# Mutating a nanobody against a Streptomyces DUF596 protein

The target was a DUF596 domain-containing protein from Streptomyces, or possibly one domain of it: MKDHLIPLVKEMLIEGEDDWVMVDFLIGVAEEFASPRGEDFRDVSLELLRELLREEVMEIGDLGHTGFEPWPLGVDDSVARFKEGCESHDWDPMGALWWLANTEKGARWLENIH

The starting binder was a nanobody: QVQLQESGGGLVQPGGSLRLSCAASGFTLSDHSMYWVRQAPEKGLEWVSVIYARYGFIYYADSVKGRFTVSRDNAKNTLYLQMNSLKPEDAAQYYCAKDLKGIFLGNPDVRGQGTQVTVSS

In silico complex, binder last:
């Protein structure tokens, strides 16, 4: 887990504790981090998603009529699809894109830090 | 005891408007992310909107964007869904919920009994 992302990962996992989380929330968390540091929130968003998936603490997927449906993609392909979708929507998808879900590993990680 | 009660549904013509209410008791509504979800026989469950407790982010499904507005009145502990420009495909039983995963998994404790919206010419 990259040290500078730990607070952001924690924010994502807290929100996902009882719920599924829109990628819009991830972008918002990244923007809150990036803005005071003069960083590009788009780069922070990609880095955050990559860390969540690489560490296996969250999955990304679709919200179907039966609930959360994780993508059958690897980390690199998932980040690339996320980037393309965000670019198609000028990084303001407004609910049009995808969702994140905590894994069991992510839930254990969150319990261990508090 | 936690309770949610939806109201304000009814019969409306295409292009018409309705305002749904979701009265909450047993918890402070503003401390929780809150959802509107609808269920029509052809489509199953469909997420409509969320108002996140953290940061106050508000999002809508593409199918309702620009037509529906969620709001809340903290003094009345009530969530609202203003529905404008209603279409036949909006006809459904509408639920408010305090978590999305629970309503999709069939947990009745996280939602109200729902209110029916019917759209017909």

The target's site combined a helical face (Glu11, Glu15 and residues from Asp24 to Glu32), an acidic loop (Asp18, Asp19, Trp20) and a largely nonpolar surface including Met22, Leu63, Met94 and Trp99. Of the nanobody's three binding loops, CDR2 lay against the helices, CDR3 covered the acidic loop, and CDR1 reached both. Numbering is sequential along each chain and follows no antibody scheme. All structures and outcomes here were computed rather than measured.

Candidate 1. Leucine 29 to phenylalanine enlarged a CDR1 residue that had no consistent contact with the target. Predicted binding was essentially unchanged, and the starting design remained the running best. Phe29 also stayed clear of the target, probably explaining why its ring added nothing.

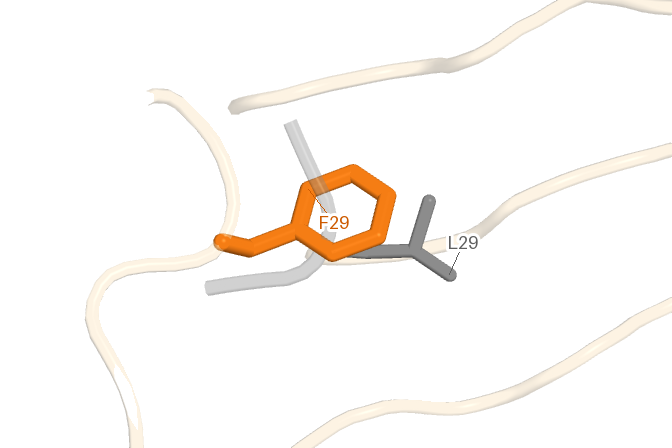
Leucine 29 to phenylalanine, with the old side chain gray and the new one orange; target residues, blue in close-ups, are too distant to appear here. In every panel, a dashed line is a polar contact in that particular model; only those that persist from model to model count as bonds in the text.

Candidate 2. Arginine 54 to phenylalanine in CDR2 came with phenylalanine 104 to glutamine in CDR3. Arg54 had formed a salt bridge with target Glu11 and touched Phe25, while Phe104 had rested against target Trp20, Leu63 and His65 through Gly67. The pair was predicted to diminish binding sharply and was dropped. No reliable pose emerged; losing the charge pair, the aromatic packing or both could have been responsible.

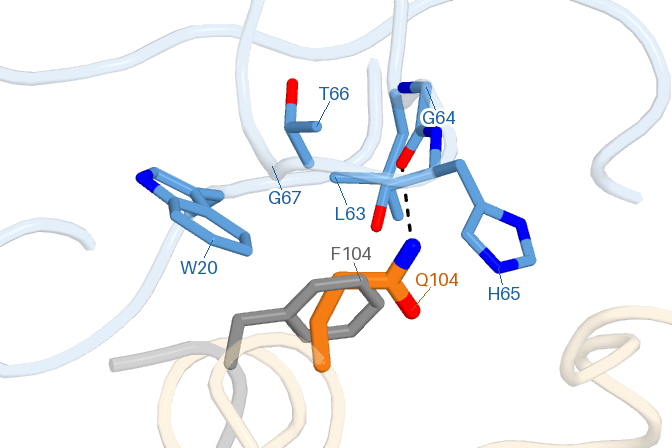
Phenylalanine 104 to glutamine, with target Trp20 and Leu63 through Gly67.

Candidate 3. Tyrosine 35 to alanine removed a CDR1 side chain that hydrogen-bonded to target Asp19. Predicted binding held level, so Tyr35 stayed. Ala35 made no lasting contact, but binder Asp99 and the Lys101 backbone gained contacts with that aspartate, perhaps compensating.

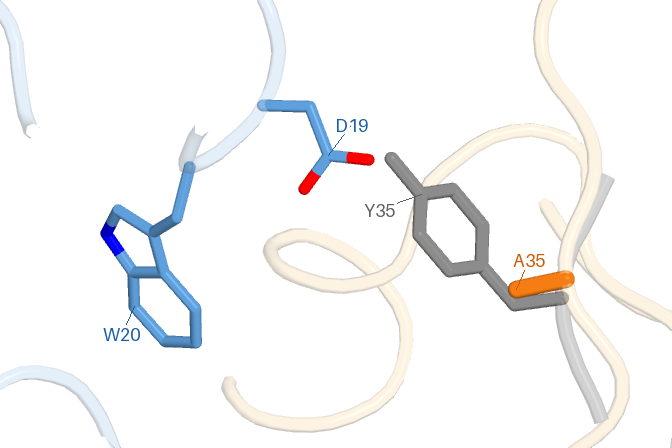
Tyrosine 35 to alanine, beside target Asp19 and Trp20.

Candidate 4. Lysine 101 to tryptophan replaced a CDR3 residue lying against target Asp19 and Trp20. It was predicted to diminish binding, and lysine was retained. The pose was too uncertain to interpret, though a bulky, neutral ring might suit this acidic loop less well than a flexible, positive chain.

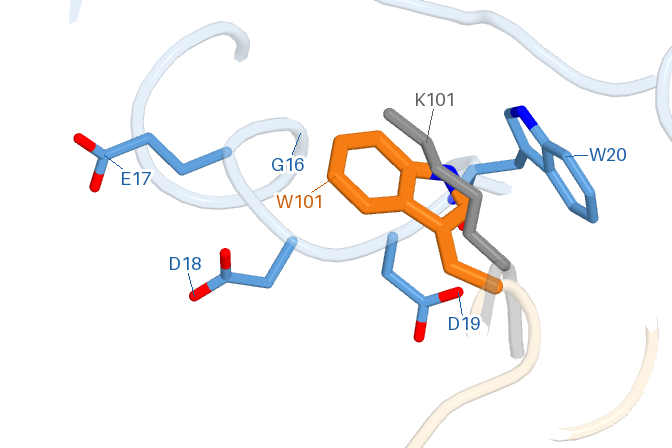
Lysine 101 to tryptophan, with target Gly16 through Trp20.

Candidate 5. Serine 33 to proline in CDR1 accompanied tyrosine 52 to lysine in CDR2. Ser33 had hydrogen-bonded to target Glu15, and Tyr52 had contacted target Glu15, Met22 and Phe25. With little change in predicted binding, neither was kept. Pro33 made no stable contact, while Lys52 formed a salt bridge with target Glu15. That gain may have offset the losses, which included binder Arg54's bridge to target Glu11.

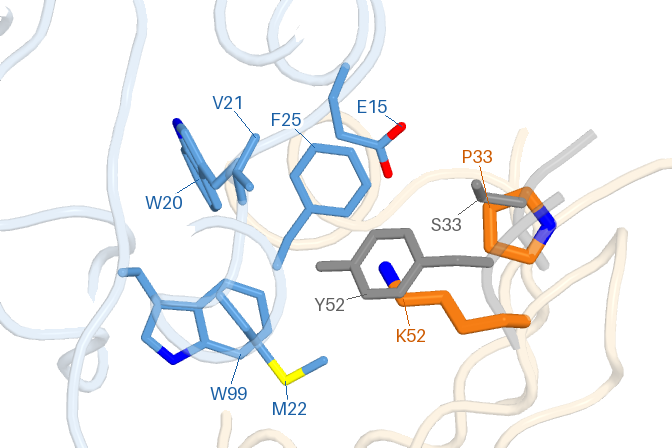
Tyrosine 52 to lysine and serine 33 to proline, near target Glu15, Met22 and Phe25.

Candidate 6. Aspartate 99 to asparagine neutralized a CDR3 residue that only grazed target Asp18 and Asp19. This was predicted to boost binding and became the running best. Asn99 hydrogen-bonded to the backbone of target Asp18 and packed against Asp19, which also gained a hydrogen bond from binder Lys101's backbone. The amide probably relieved repulsion between acids while supplying a hydrogen-bond donor.

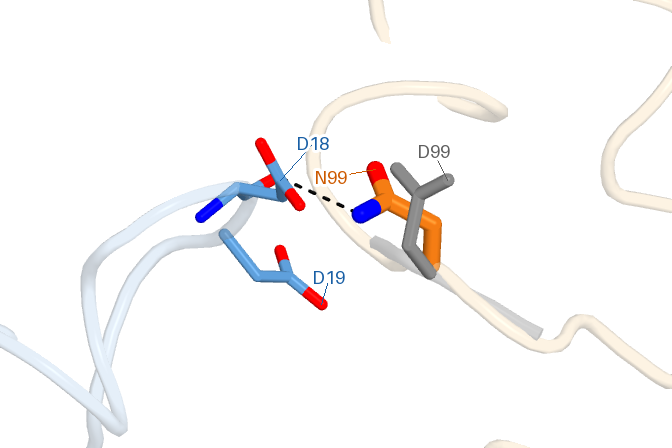
Aspartate 99 to asparagine, beside target Asp18 and Asp19.

Candidate 7. Tyrosine 59 to asparagine in CDR2 was paired with lysine 101 to isoleucine. The tyrosine had covered target Met22, Asp24 and Met94, and the lysine target Asp19 and Trp20. Together they were predicted to diminish binding and were discarded. Asn59 reached only target Met94, whereas Ile101 preserved the lysine's contacts. Either reduced packing or lost charge could have accounted for the decline.

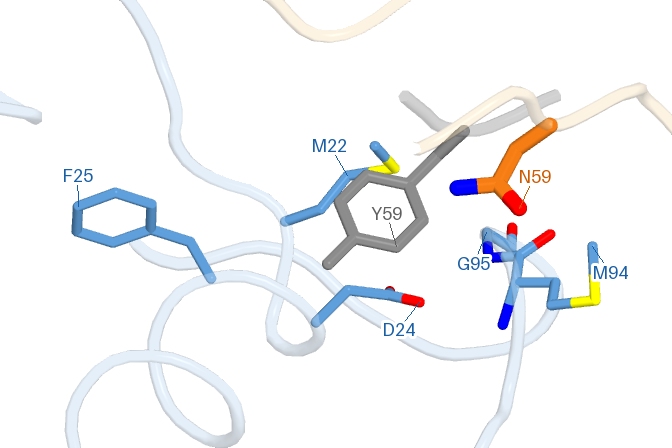
Tyrosine 59 to asparagine, with target Met22, Asp24 and Met94.

Candidate 8. Tyrosine 55 to phenylalanine removed the hydroxyl from a CDR2 residue that hydrogen-bonded to target Glu11 and touched Phe25 and Glu32. Binding was predicted to stay about the same, and the running best stood. Phe55 lay along target Phe25, Gly28, Val29 and Glu32, apparently trading a hydrogen bond for broader packing.

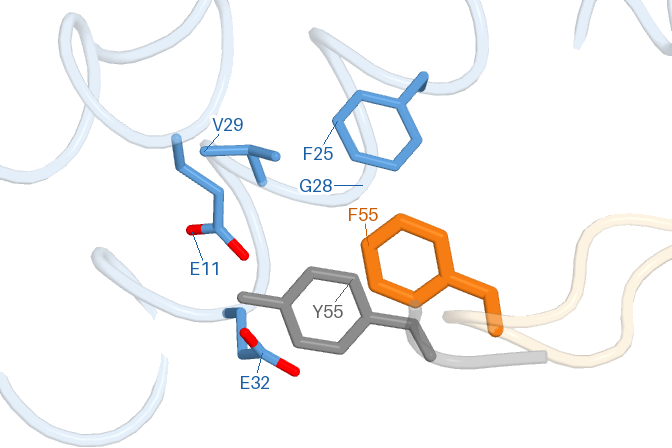
Tyrosine 55 to phenylalanine, with target Glu11, Phe25, Gly28, Val29 and Glu32.

Candidate 9. Tyrosine 59 to tryptophan came with leucine 100 to methionine in CDR3. Tyr59 had touched target Met22, Asp24 and Met94; Leu100 had packed against target Trp20 and Trp99, its backbone bonding to Asp19. Predicted binding hardly moved, so neither was adopted. Trp59 contacted target Asp24 and Phe25, and Met100 lost only target Trp20. Binder Trp47 picked up target Met94, suggesting that packing was mostly redistributed.

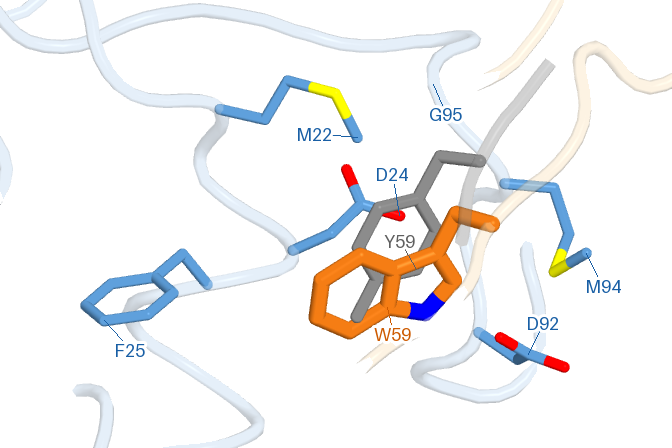
Tyrosine 59 to tryptophan, near target Met22, Asp24, Phe25 and Met94.

Candidate 10. Lysine 101 to serine shortened the side chain beside target Asp19 and Trp20. The mutation was predicted to diminish binding and was set aside. Ser101 nevertheless added hydrogen bonds to target Asp19 and the Asp18 backbone. Lysine's charge or long, slender chain probably mattered more than these bonds, consistent with the other replacements here.

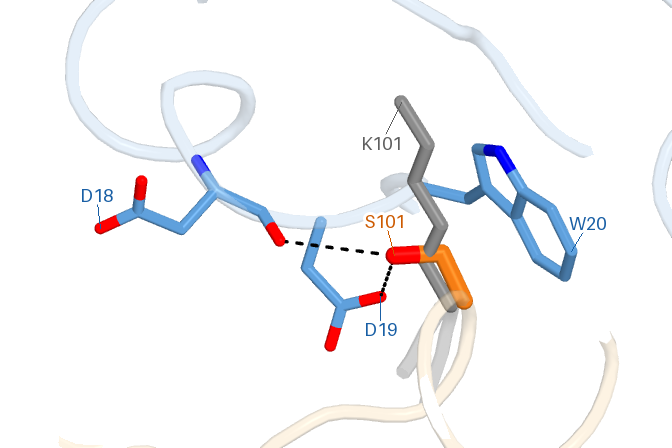
Lysine 101 to serine, beside target Asp18, Asp19 and Trp20.

Candidate 11. Leucine 100 to valine and lysine 101 to tyrosine altered neighbors whose backbones both bonded to target Asp19. Both had touched target Trp20, and the leucine also Trp99. The combination was predicted to diminish binding greatly and was not kept. Without a dependable pose the cause remained unclear, although a shorter, branched residue beside a large ring might have disturbed the loop's fit.

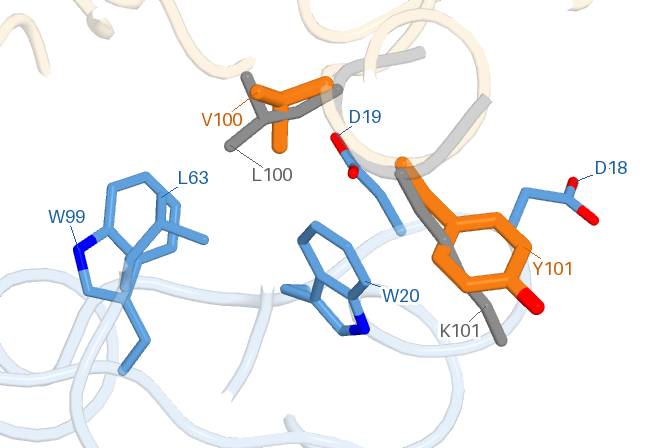
Leucine 100 to valine and lysine 101 to tyrosine, near target Asp19, Trp20 and Trp99.

Candidate 12. Serine 33 to tyrosine was combined with tyrosine 55 to phenylalanine. Ser33 had hydrogen-bonded to target Glu15; Tyr55 had bonded to target Glu11 and touched Phe25 and Glu32. The pair was predicted to boost binding greatly and became the running best. Phe55 made the same contacts as in candidate 8, and Tyr33 merely brushed target Glu15 and Phe25, so the contacts did not explain the size of the gain. Since Phe55 alone had been neutral, Tyr33 evidently contributed, either independently or in partnership with it.

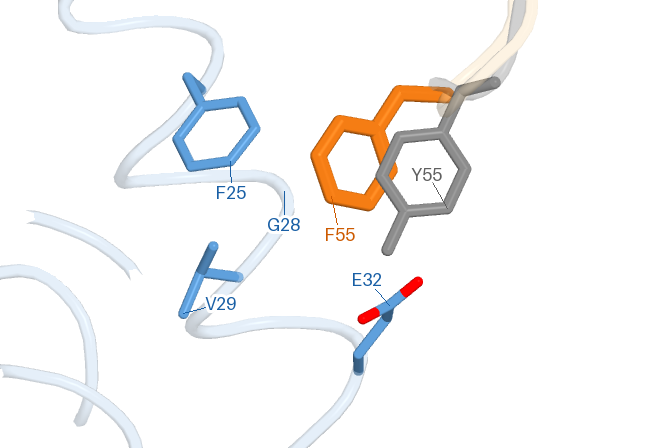
Tyrosine 55 to phenylalanine, with the old binder overlaid on the new pose beside target Phe25, Gly28, Val29 and Glu32.

Candidate 13. Phenylalanine 55 to glycine removed the ring lying on target Phe25, Gly28, Val29 and Glu32. Predicted binding diminished steeply, and Phe55 stayed. Gly55 had no persistent contact, and neighboring Arg54 lost its salt bridges to target Glu11 and Glu32. The ring may therefore have helped position CDR2 as well as covering the helix.

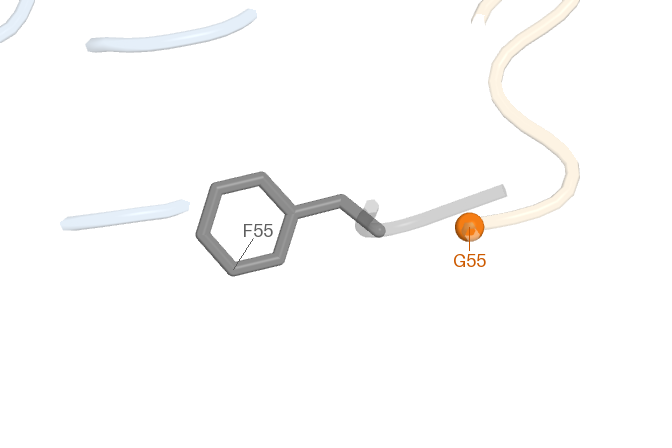
Phenylalanine 55 to glycine, with the old binder overlaid on the new pose and no target residue near enough to draw.

Candidate 14. Arginine 54 to tyrosine replaced the residue bridging target Glu11 and Glu32. This was predicted to diminish binding, leaving the running best unchanged. Tyr54 found no regular partner, suggesting that this acidic spot favored a long, positive side chain over an aromatic one.

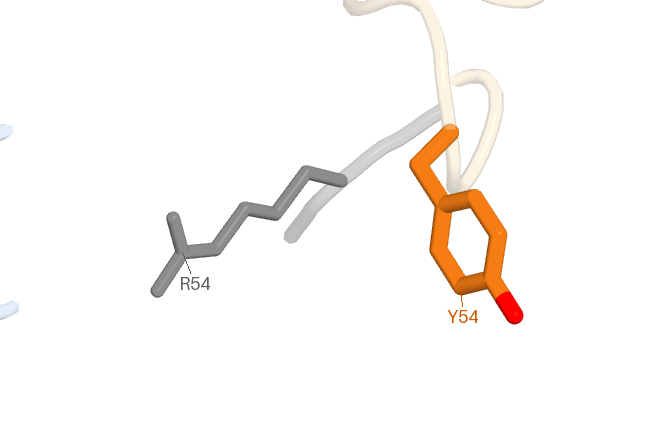
Arginine 54 to tyrosine, with the old binder overlaid on the new pose and no target residue within drawing range.

Candidate 15. Histidine 32 to lysine changed a CDR1 residue with no sustained target contact. It was predicted to boost binding and was carried forward. Lys32 made no stable contact either, but binder Tyr33 now hydrogen-bonded to and packed against target Asp19, and binder Tyr52 bonded to target Glu15. The benefit seemed indirect, perhaps through loop adjustment or longer-range attraction to the acidic site.

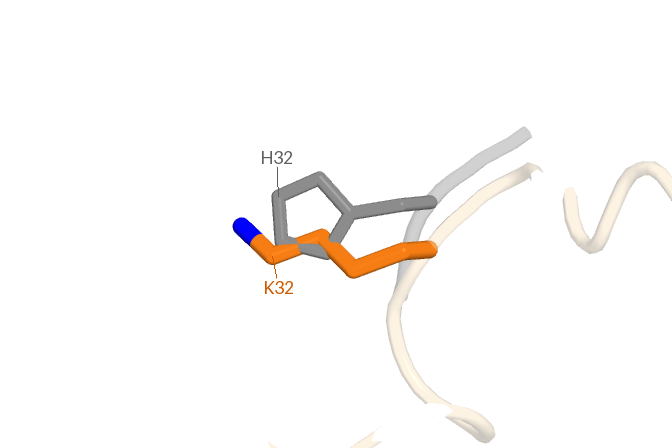
Histidine 32 to lysine, with no target residue close enough to show.

Candidate 16. Phenylalanine 55 to serine put a small, polar residue where the ring had met target Phe25, Gly28 and Val29. Binding was predicted to diminish severely, so the mutation was rejected. Ser55 kept none of those contacts, and binder Tyr33 and Trp47 lost target Asp19 and Met22, respectively. Removing the ring apparently unsettled other parts of the interface.

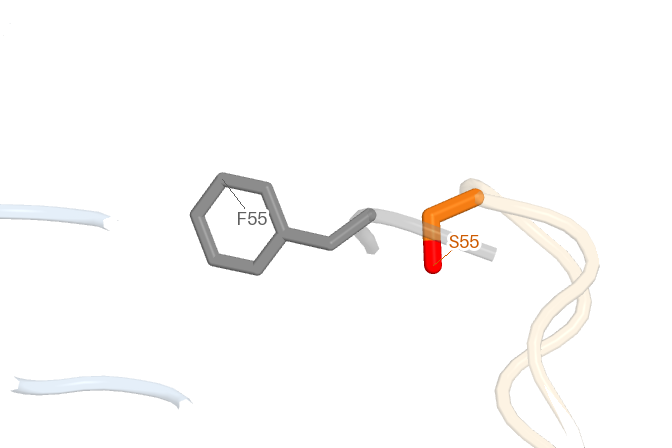
Phenylalanine 55 to serine, with the old binder overlaid on the new pose and no target residue near enough to appear.

Candidate 17. Phenylalanine 55 to tyrosine restored the hydroxyl on the ring touching target Phe25, Gly28 and Val29. The reversal was predicted to diminish binding greatly, and Phe55 remained. Tyr55 held no consistent contact, and binder Tyr33 and Trp47 lost the same partners as in candidate 16. The two rings had been interchangeable in candidate 8, so the intervening CDR1 mutations may have produced a fit that no longer accommodated the hydroxyl.

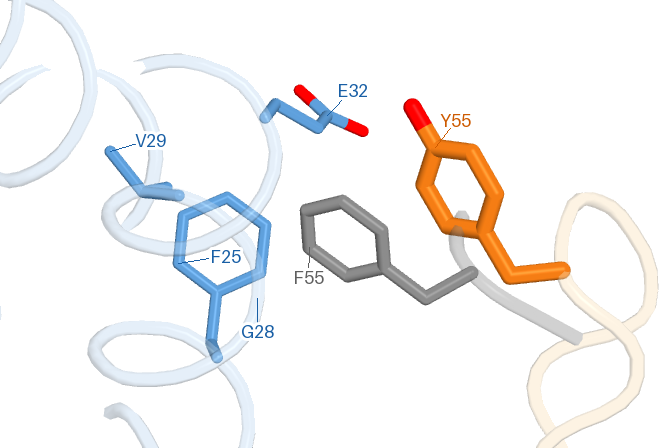
Phenylalanine 55 to tyrosine, with target Phe25, Gly28, Val29 and Glu32.

The overall best was candidate 15, carrying histidine 32 to lysine, serine 33 to tyrosine, tyrosine 55 to phenylalanine and aspartate 99 to asparagine. Its interface was confidently modelled, and its predicted binding far exceeded that of the start.

Its sequence was: QVQLQESGGGLVQPGGSLRLSCAASGFTLSDKYMYWVRQAPEKGLEWVSVIYARFGFIYYADSVKGRFTVSRDNAKNTLYLQMNSLKPEDAAQYYCAKNLKGIFLGNPDVRGQGTQVTVSS

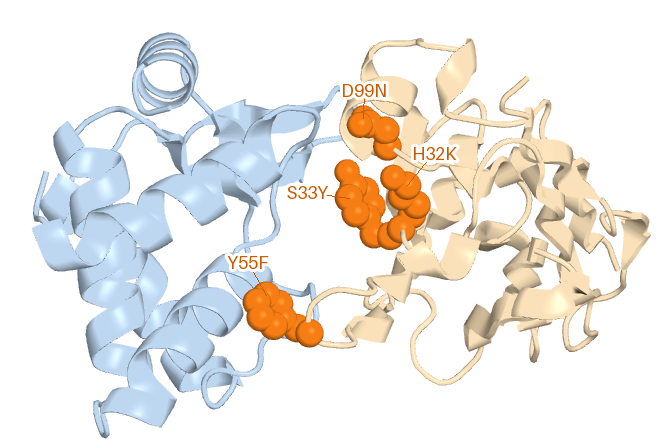
The final complex, with the target pale blue, the binder pale orange and the mutated side chains as orange spheres.

Against the target's helices, the predictions favored a nonpolar aromatic ring at binder position 55, beside an arginine at 54 that paired with target Glu11 and Glu32. At the acidic loop they favored a neutral amide at binder position 99 and a long, positive lysine at 101. In CDR1 they favored Tyr33, tested only in designs derived from its pairing with Phe55, and Lys32 just outside the interface. Binder Trp47, Tyr52, Phe57, Tyr59, Leu100 and Phe104 supplied much of the remaining packing, although no mutation isolated their contributions.

The predictions argued against an acid facing target Asp18 and Asp19, against giving up the positive residues at binder positions 54 and 101, and, in the later designs, against a small or hydroxyl-bearing residue at 55.